Fitting an antibody to a cold-shock domain

The surface this antibody covered was mostly beta sheet, with exposed phenylalanines, a short helix and a turn rich in arginine. It belonged to a cold-shock domain (CSD)-containing protein.

The target: MATGKIKWFNSAKGFGFITPDQEGKDVFLHVSALKASNLSDVHDGDLMEYELVEFRGRQVAGNLKRIVVE

The starting antibody Fv: VH: EVQLVQSGAEVKKPGESLKISCKGSGYTSLFVDIAWVRQMPGKGLEWMGMIDLYDSDIRYSPSFQGQVTISADKSITTAYLQWSSLKASDTAMYYCARNDFLRPSPFEYWGQGTLVTVSS VL: DIVMTQTPLSSPVTLGQPASISCRSSQSLLSVFGETQLSWLQQRPGQPPRLLIYKVSNRASGVPDRFSGSGAGTDFTLKISRVEAEDVGVYYCMQHKRGRLTFGGGTKVEIK

The two are predicted to dock like this:
Amino acid sequence: MATGKIKWFNSAKGFGFITPDQEGKDVFLHVSALKASNLSDVHDGDLMEYELVEFRGRQVAGNLKRIVVE
Amino acid sequence: EVQLVQSGAEVKKPGESLKISCKGSGYTSLFVDIAWVRQMPGKGLEWMGMIDLYDSDIRYSPSFQGQVTISADKSITTAYLQWSSLKASDTAMYYCARNDFLRPSPFEYWGQGTLVTVSS
Amino acid sequence: DIVMTQTPLSSPVTLGQPASISCRSSQSLLSVFGETQLSWLQQRPGQPPRLLIYKVSNRASGVPDRFSGSGAGTDFTLKISRVEAEDVGVYYCMQHKRGRLTFGGGTKVEIK
Repeated sequence: MATGKIKWFNSAKGFGFITPDQEGKDVFLHVSALKASNLSDVHDGDLMEYELVEFRGRQVAGNLKRIVVE
Repeated sequence: EVQLVQSGAEVKKPGESLKISCKGSGYTSLFVDIAWVRQMPGKGLEWMGMIDLYDSDIRYSPSFQGQVTISADKSITTAYLQWSSLKASDTAMYYCARNDFLRPSPFEYWGQGTLVTVSS
Repeated sequence: DIVMTQTPLSSPVTLGQPASISCRSSQSLLSVFGETQLSWLQQRPGQPPRLLIYKVSNRASGVPDRFSGSGAGTDFTLKISRVEAEDVGVYYCMQHKRGRLTFGGGTKVEIK
């Protein structure tokens, strides 16, 4: 499991990116990953727990959970 | 209107080199893969390999690893398939196909094919 | 690699009658997001392949509704409800999982 923040997500185009908390490239986020994780939307700066998974031949974010800060 | 236009038919002798091309137009996506597919005379389709035009990652089918080289020139949206030394068994039709990662319909666009004939 | 096994090899059909083509994969084609990466291609004589069906049952643009796909797990079927002369050709199942393609051996549909 990894953590990061939503950099941006374009709901009309169905994709966006996560800025990982660790060093590394931005992680691709497809709308299918949101649906599979039972998330209806995400917003810039949302804290996320995720896994790197394979989708349509690419590494993307999957198994997403929103991290709630109290 | 995405189109894939392949280079023309080739007649070669065993041992010669060859580089064929697949030029895309109507490019609208950041995340495109170009696959190369062989069809020997009277036979089915065989995947040879694929290049990811975003990060230039190349994947080969095990049967074709070391047998061909796949490359691309992203500035002109063109993928290439090359042999350093052709064999008679390389006689086939070669197709390129374009996949847009962001679309649900994979490999919706195919080139017209390049016929390569290798004979003495 | 995932092996795709296709039957029959040849399907001669009377014009206007149905045709049915089977494809079996050696592994599940279900993605982690619930997509099943099974497609069907049509190759008419002398032409390049054309995408016909994707994600098991979705028709590609311009594909007539006489073509339908179904299946689950590792077993998939393409049906042509009423074969027309323009449907002559070879049909391939195709998987696109893990960034690799494999094809079934093909089924030749022809008018008898």

Residues are numbered sequentially along each chain, not by an antibody scheme. All structures and outcomes here were computed, not measured.

At the start, heavy F31, F101 and L102 covered the aromatic patch around target F15 and F28, while light F33 sat between helix and sheet. Heavy D33 and D52 formed salt bridges with target R58, and light E35 with target R56. This was the first working design, the base for new mutations until something bettered it.

Round 1 combined heavy R103K with light E35R. The arginine's backbone had hydrogen-bonded to target R56, and the glutamate had touched target F55 besides pairing with R56. Computed binding was much weaker, with no reliable placement on the target. Turning a salt bridge into facing positive charges was a plausible cause.

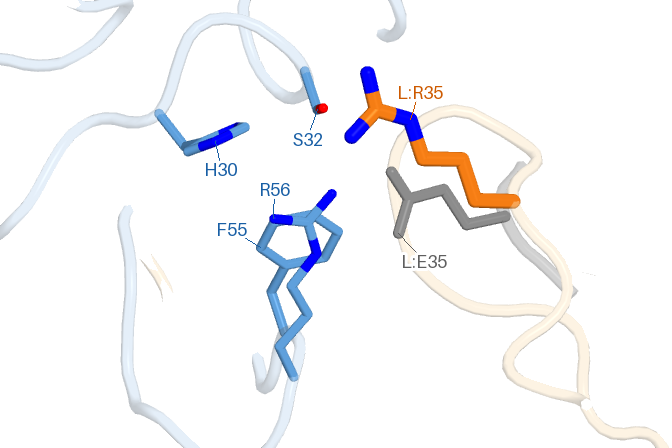
Light E35R overlaid on the earlier pose near target F55 and R56, with the old side chain gray, the new orange and target residues blue. Each close-up shows one of several predicted models, with close polar atoms joined by dashes; the discussion ignores those that don't recur across predictions.

Round 2 tried heavy V32T/F101Q with light H96Y. Heavy F101 had rested against target F28, F55, R56, R58 and V60, while the valine grazed R58 and the histidine R56. These mutations were expected to weaken the complex greatly. No dependable structure emerged to show which was responsible.

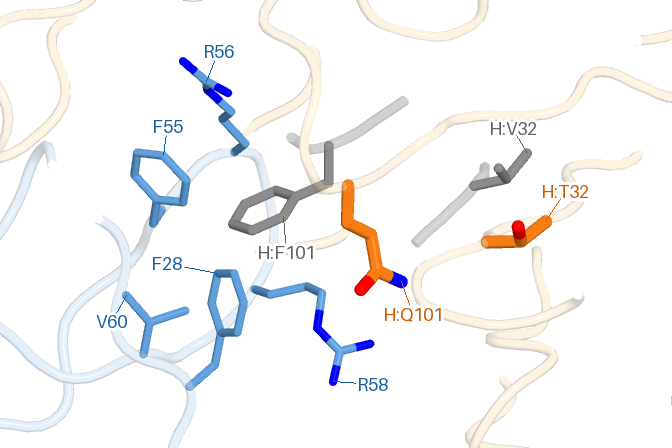
Heavy V32T/F101Q with target F28, F55, R56, R58 and V60.

Round 3 changed the same phenylalanine with heavy F101L, adding light Q37L at a glutamine that skimmed target R56. Predicted binding trailed that of the working design. Light L37 leaned on target R56, and heavy L101 kept the ring's partners except V60. Light F33 lost target G62 and light E35 lost target F55, so looser packing may have contributed.

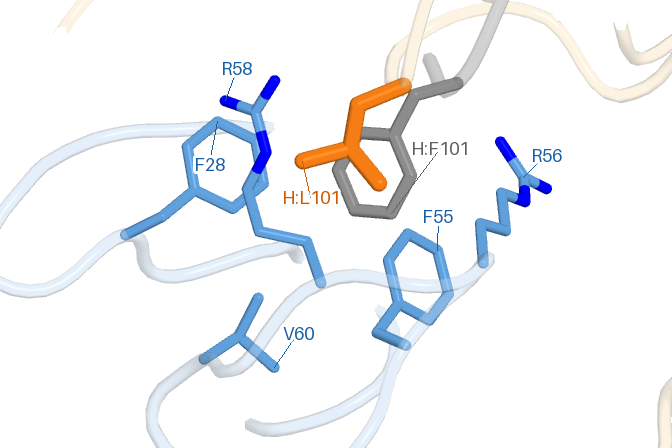
Heavy F101L among target F28, F55, R56, R58 and V60.

Round 4 joined heavy R59D, at the fringe of target G57, to light V32F/F33K. The valine had touched target V53, and the phenylalanine had filled a hollow lined by target S32, A33, A36, V53, F55, V60 and G62. The variant was predicted to bind far more loosely and had no convincing pose. A charged lysine probably suited that largely nonpolar hollow poorly.

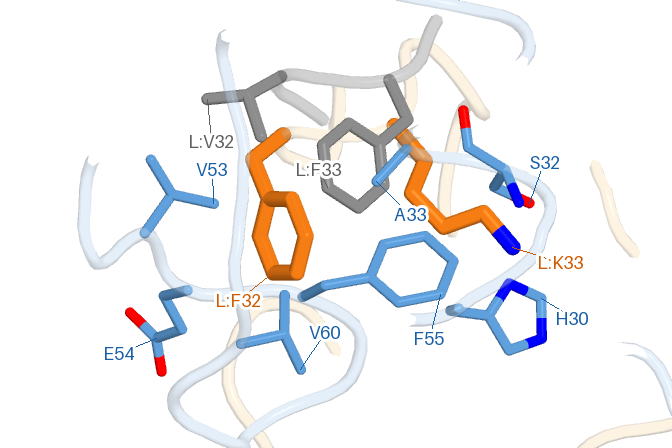
Light V32F/F33K overlaid on the earlier pose near target A33, V53, F55 and V60.

Round 5 made heavy D52E and light V32P/E35H, altering the acids paired with target R58 and R56 and the valine on target V53. As a result, much of the predicted affinity was lost, and the complex could not be modelled with confidence. Lengthening one acid and removing the other may have disrupted both salt bridges.

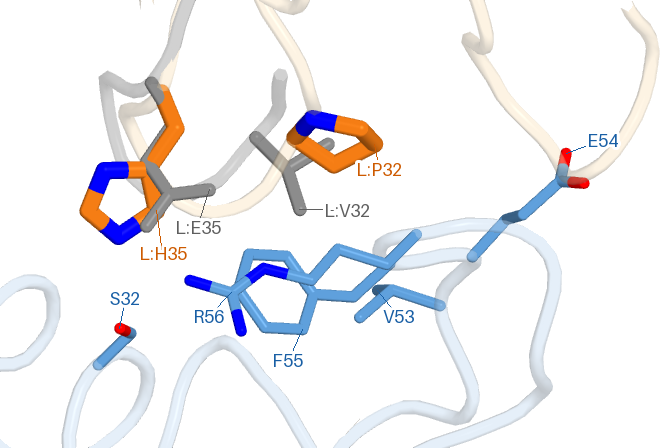
Light V32P/E35H overlaid on the earlier pose near target V53, F55 and R56.

Round 6 paired heavy R103D with light H96A, at residues that had met target R56 through a backbone hydrogen bond and a glancing touch, respectively. Computed binding was essentially unaltered, and the starting design stayed. The alanine made no lasting contact, while the aspartate kept the hydrogen bond. A bond made by the backbone could apparently survive even a reversal of side-chain charge.

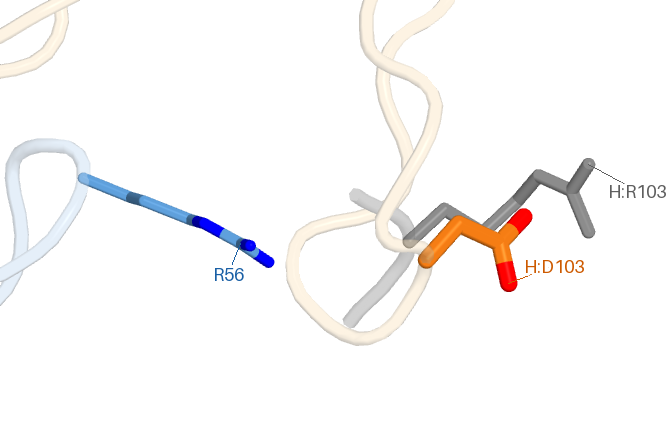
Heavy R103D beside target R56.

Round 7 combined heavy F101L/R103K with light V32P, changing residues on the target's aromatic patch, R56 and V53. The set was expected to leave the complex about as stable, and was not kept. The leucine again missed target V60, but the lysine preserved the backbone bond, the proline added target E54, and light H96 settled against target R56. Those gains may have offset the smaller side chain at heavy 101.

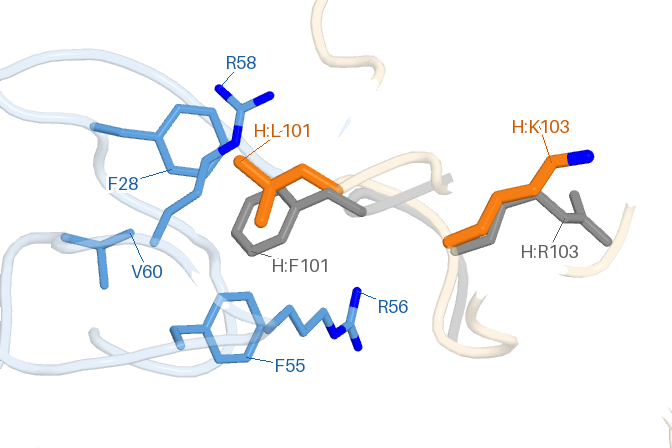
Heavy F101L/R103K with target F28, F55, R56, R58 and V60.

Round 8 tried heavy R59K and light Q37S, whose original residues only brushed target G57 and R56, respectively. Predicted binding surpassed that of the working design, and both mutations were carried forward. The lysine hydrogen-bonded to the backbone of target G57, while the serine made no steady contact. Either the new bond or extra room beside target R56 could have helped.

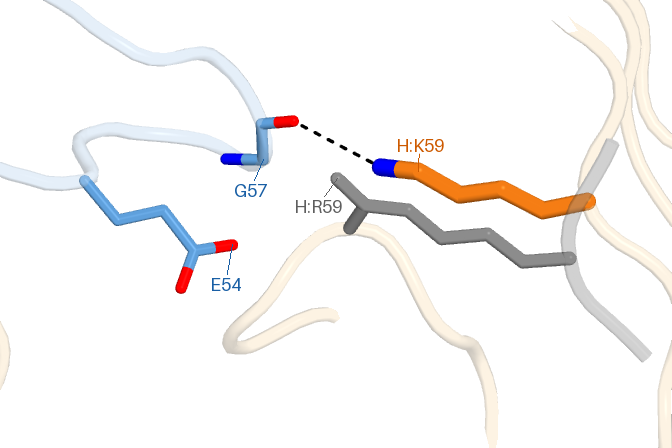
Heavy R59K near target E54 and G57.

Round 9 introduced heavy F101W and light V32R/F33R. The heavy phenylalanine had lain against target F28, F55, R56 and R58, and the light pair had covered target V53, F55 and the hollow. This variant was modelled as binding far more loosely, without a trustworthy pose. As in round 4, positive charge on a nonpolar surface was a likely burden, though the bulky tryptophan could have added to it.

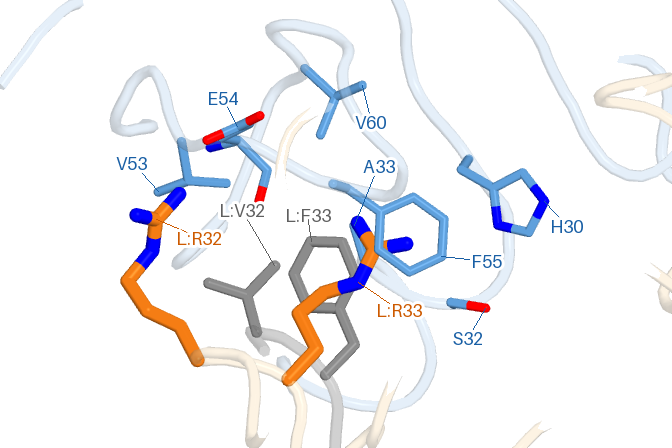
Light V32R/F33R overlaid on the earlier pose near target A33, V53, F55 and V60.

Round 10 made heavy F31W/V32E/D33L. The phenylalanine had covered target F15, F17 and F28, the valine had grazed target R58, and the aspartate had paired with it. Predicted affinity was neither clearly gained nor lost, so the working design stood. Tryptophan covered the same rings, glutamate still grazed R58, and leucine lay against target G57. The salt bridge from heavy 33 therefore looked dispensable, perhaps because heavy D52 also served target R58.

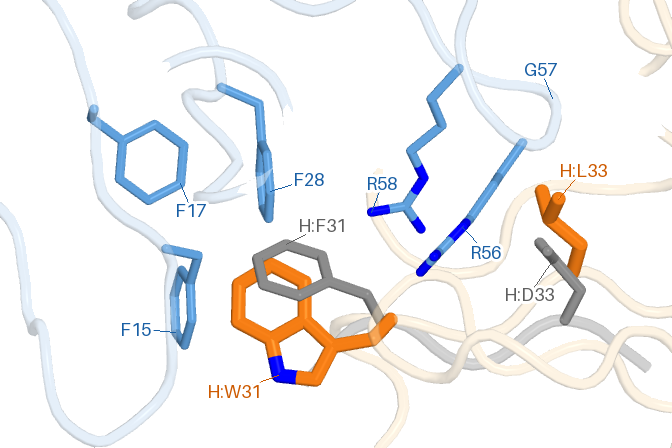
Heavy F31W/D33L with target F15, F17, F28, G57 and R58.

Round 11 paired heavy R103I, at the backbone bond to target R56, with light F33M, in the hollow. Computed binding was weaker. The isoleucine only skimmed R56, and the methionine reached target S32, A33 and F55 but not A36, V53, V60 or G62. A flexible nonpolar chain seemed to fill the hollow less well than a ring, although the lost hydrogen bond may also have mattered.

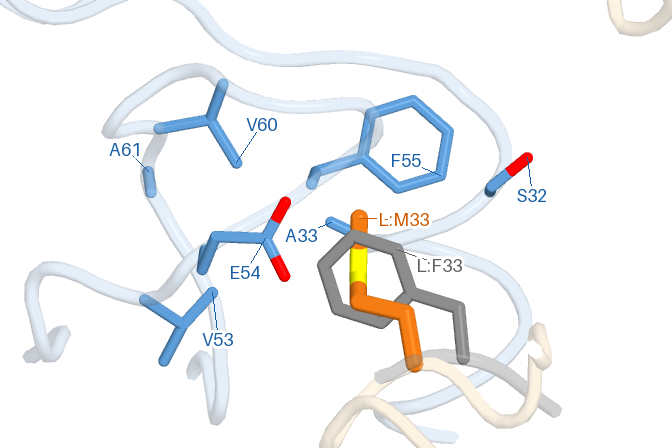
Light F33M among target S32, A33, V53, F55 and V60.

Round 12 made heavy D33I/N99D/F101D. The aspartate had paired with target R58, the asparagine had lacked a steady partner, and the phenylalanine had touched target F28, F55, R56 and R58. These mutations were expected to strengthen the complex, and the variant became the working design.

Heavy D99 now formed a salt bridge with target R56, which light E35 gave up. Heavy D101 paired with target K13 and lay against F15, while heavy I33 hardly reached target R58. Heavy L30 also gained target F15 and F17. Two new acids in the third heavy-chain binding loop plausibly suited the positive charges around the aromatic patch, but no single mutation could be credited.

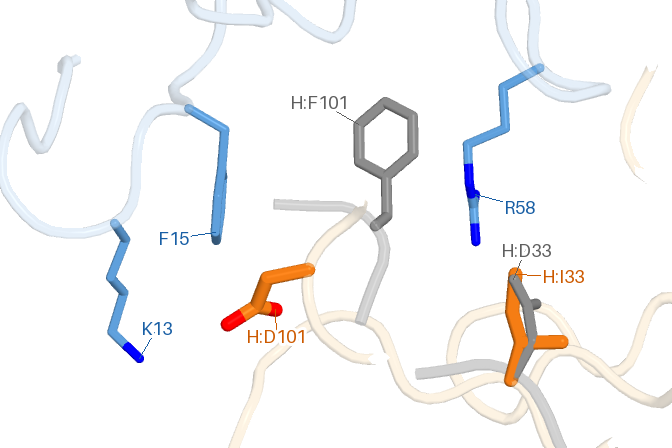
Heavy D33I/F101D near target K13, F15 and R58, with the old binder overlaid on the new pose.

Round 13 combined heavy K59R with light V32P/H96F. By then the lysine only brushed target G57, the valine touched target V53 and F55, and the histidine rested on target R56. Predicted binding fell far behind that of the working design. The proline lost F55, yet the phenylalanine kept R56 and the arginine bonded to target E54 and G57. These contacts did not explain so large a drop.

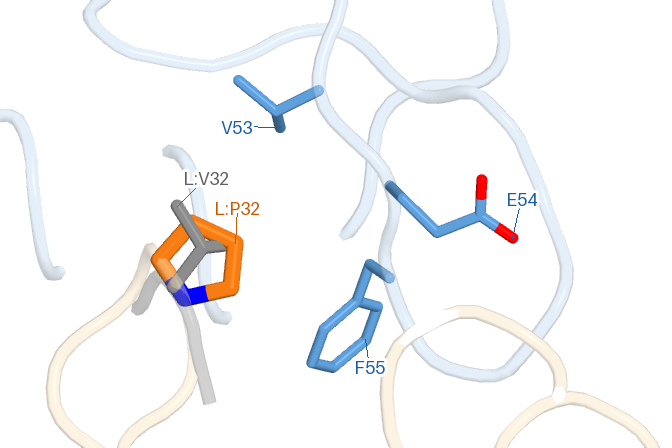
Light V32P beside target V53, E54 and F55.

Round 14 tried heavy D99E, at the salt bridge to target R56, and light E35Y, at a glutamate now hydrogen-bonded to target S32. The variant was predicted to bind much more loosely, and its placement was uncertain. Both side chains grew, so crowding was one possible reason, and the loss of a negative charge another.

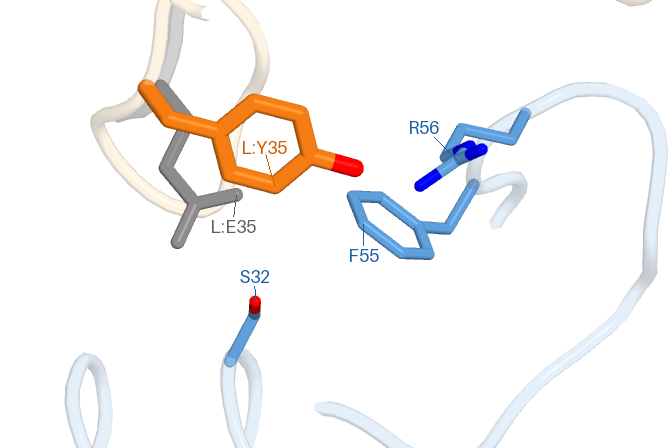
Light E35Y overlaid on the earlier pose near target S32, F55 and R56.

Round 15 paired heavy D101L with light V32P, replacing the acid on target K13 and F15 and the valine on target V53 and F55. The result was a large loss of predicted affinity. The leucine lay toward target F28, F55, R56 and R58, heavy L30 left target F15 and F17, and the proline again lost F55. Thinner coverage of the target's rings by both chains may have been costly.

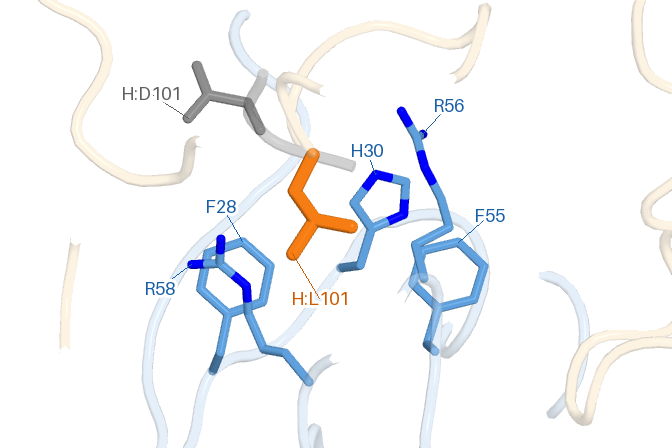
Heavy D101L near target F28, H30, F55, R56 and R58, with the old binder overlaid on the new pose.

Round 16 made heavy I33A/L102P/P106D. The leucine had nestled against target F28, H30 and R56, with backbone hydrogen bonds to the latter two, while the other residues grazed target R58 and R56. Computed binding was far weaker. Heavy P102 touched target G14, F15 and H30 without those bonds, and heavy A33 had no steady partner. Heavy D101 left target K13 to join heavy D106 in pairing with target R56. Proline, rigid and lacking an amide hydrogen, probably reshaped the loop at a cost the new salt bridges could not repay.

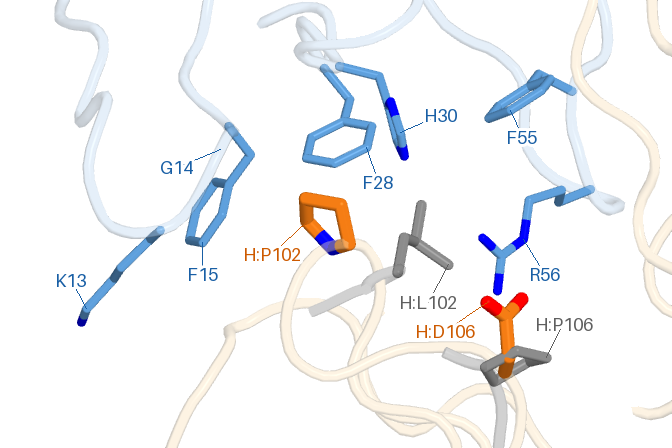
Heavy L102P/P106D with target K13, G14, F15, F28, H30 and R56.

Round 17 combined heavy K59R/R103E with light R98K, at residues that had met target G57, R56 and E54, respectively. The set was expected to weaken the complex sharply. Heavy R59 bonded to target E54 and G57, heavy E103 kept its backbone bond, and light K98 scarcely reached E54. Meanwhile heavy L30 lost target F15 and F17, and heavy D101 lost target K13, suggesting a shift away from that side of the site.

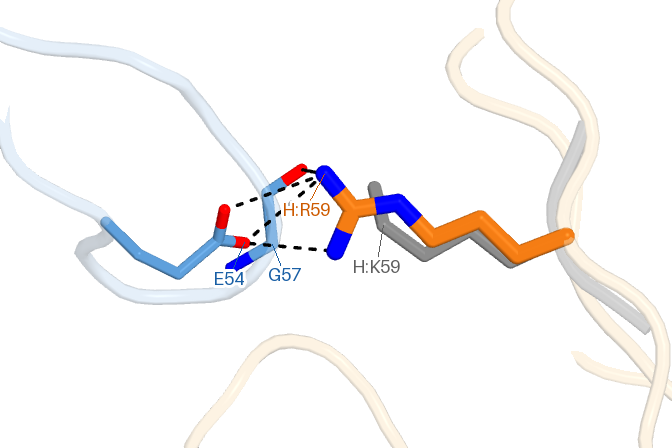
Heavy K59R near target E54 and G57, with the old binder overlaid on the new pose.

Round 18 paired heavy D101L, removing the acid on target K13 and F15, with light H96F, at the histidine on target R56. Predicted binding resembled that of the working design, which was retained. The leucine sat much as in round 15, and heavy L30 again lost its contacts, but light F96 covered target R56 and G57, and heavy I33 met G57 and R58. The K13 salt bridge thus seemed replaceable, perhaps given this extra packing and an intact light V32.

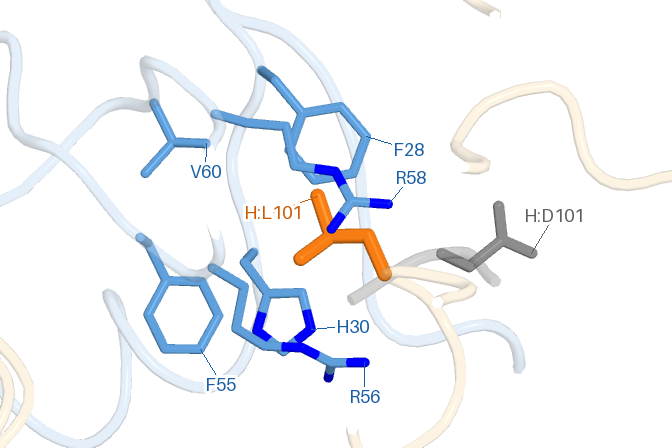
Heavy D101L near target F28, H30, F55, R56 and R58, with the old binder overlaid on the new pose.

The best design overall came from round 12 and carried heavy D33I/R59K/N99D/F101D with light Q37S. Its predicted binding was far better than the starting antibody's, with moderate confidence in the modelled interface.

Its sequence: VH: EVQLVQSGAEVKKPGESLKISCKGSGYTSLFVIIAWVRQMPGKGLEWMGMIDLYDSDIKYSPSFQGQVTISADKSITTAYLQWSSLKASDTAMYYCARDDDLRPSPFEYWGQGTLVTVSS VL: DIVMTQTPLSSPVTLGQPASISCRSSQSLLSVFGETSLSWLQQRPGQPPRLLIYKVSNRASGVPDRFSGSGAGTDFTLKISRVEAEDVGVYYCMQHKRGRLTFGGGTKVEIK

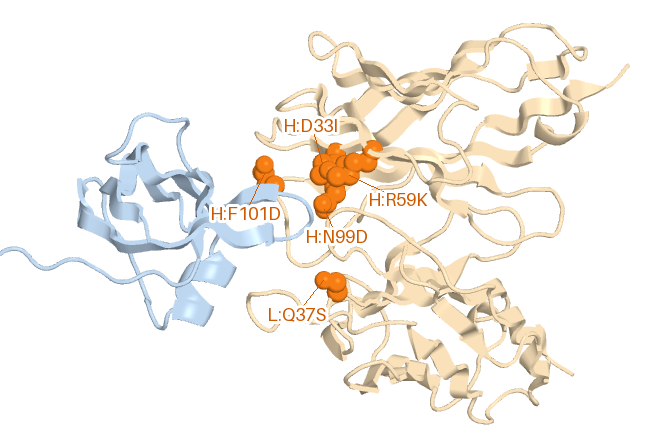
The final complex, with the target pale blue, the binder pale orange and side chains that differ from the start as orange spheres.

Against this target, the predictions favored nonpolar cover for the exposed rings. Heavy L30 and an aromatic residue at heavy 31 served target F15 and F17, and heavy L102 covered target F28. Phenylalanine at light 33 filled the hollow beside the helix, with light V32 on target V53 and F55. Around that core they favored short acids facing basic residues: heavy D52 for target R58, heavy D99 for R56 and, less strictly, heavy D101 for K13. The backbone at heavy 102 and 103 held target H30 and R56, and lysine at heavy 59 appeared preferable to arginine, though it was never tested alone.

The predictions argued against positive charge or a slimmer side chain at light 33, against replacing light E35, and against proline at heavy 102 or, once the heavy loop had gained its acids, at light 32. Each warning came from combined mutations. Extra salt bridges were no guarantee of better predicted binding when existing packing or backbone bonds were lost along the way.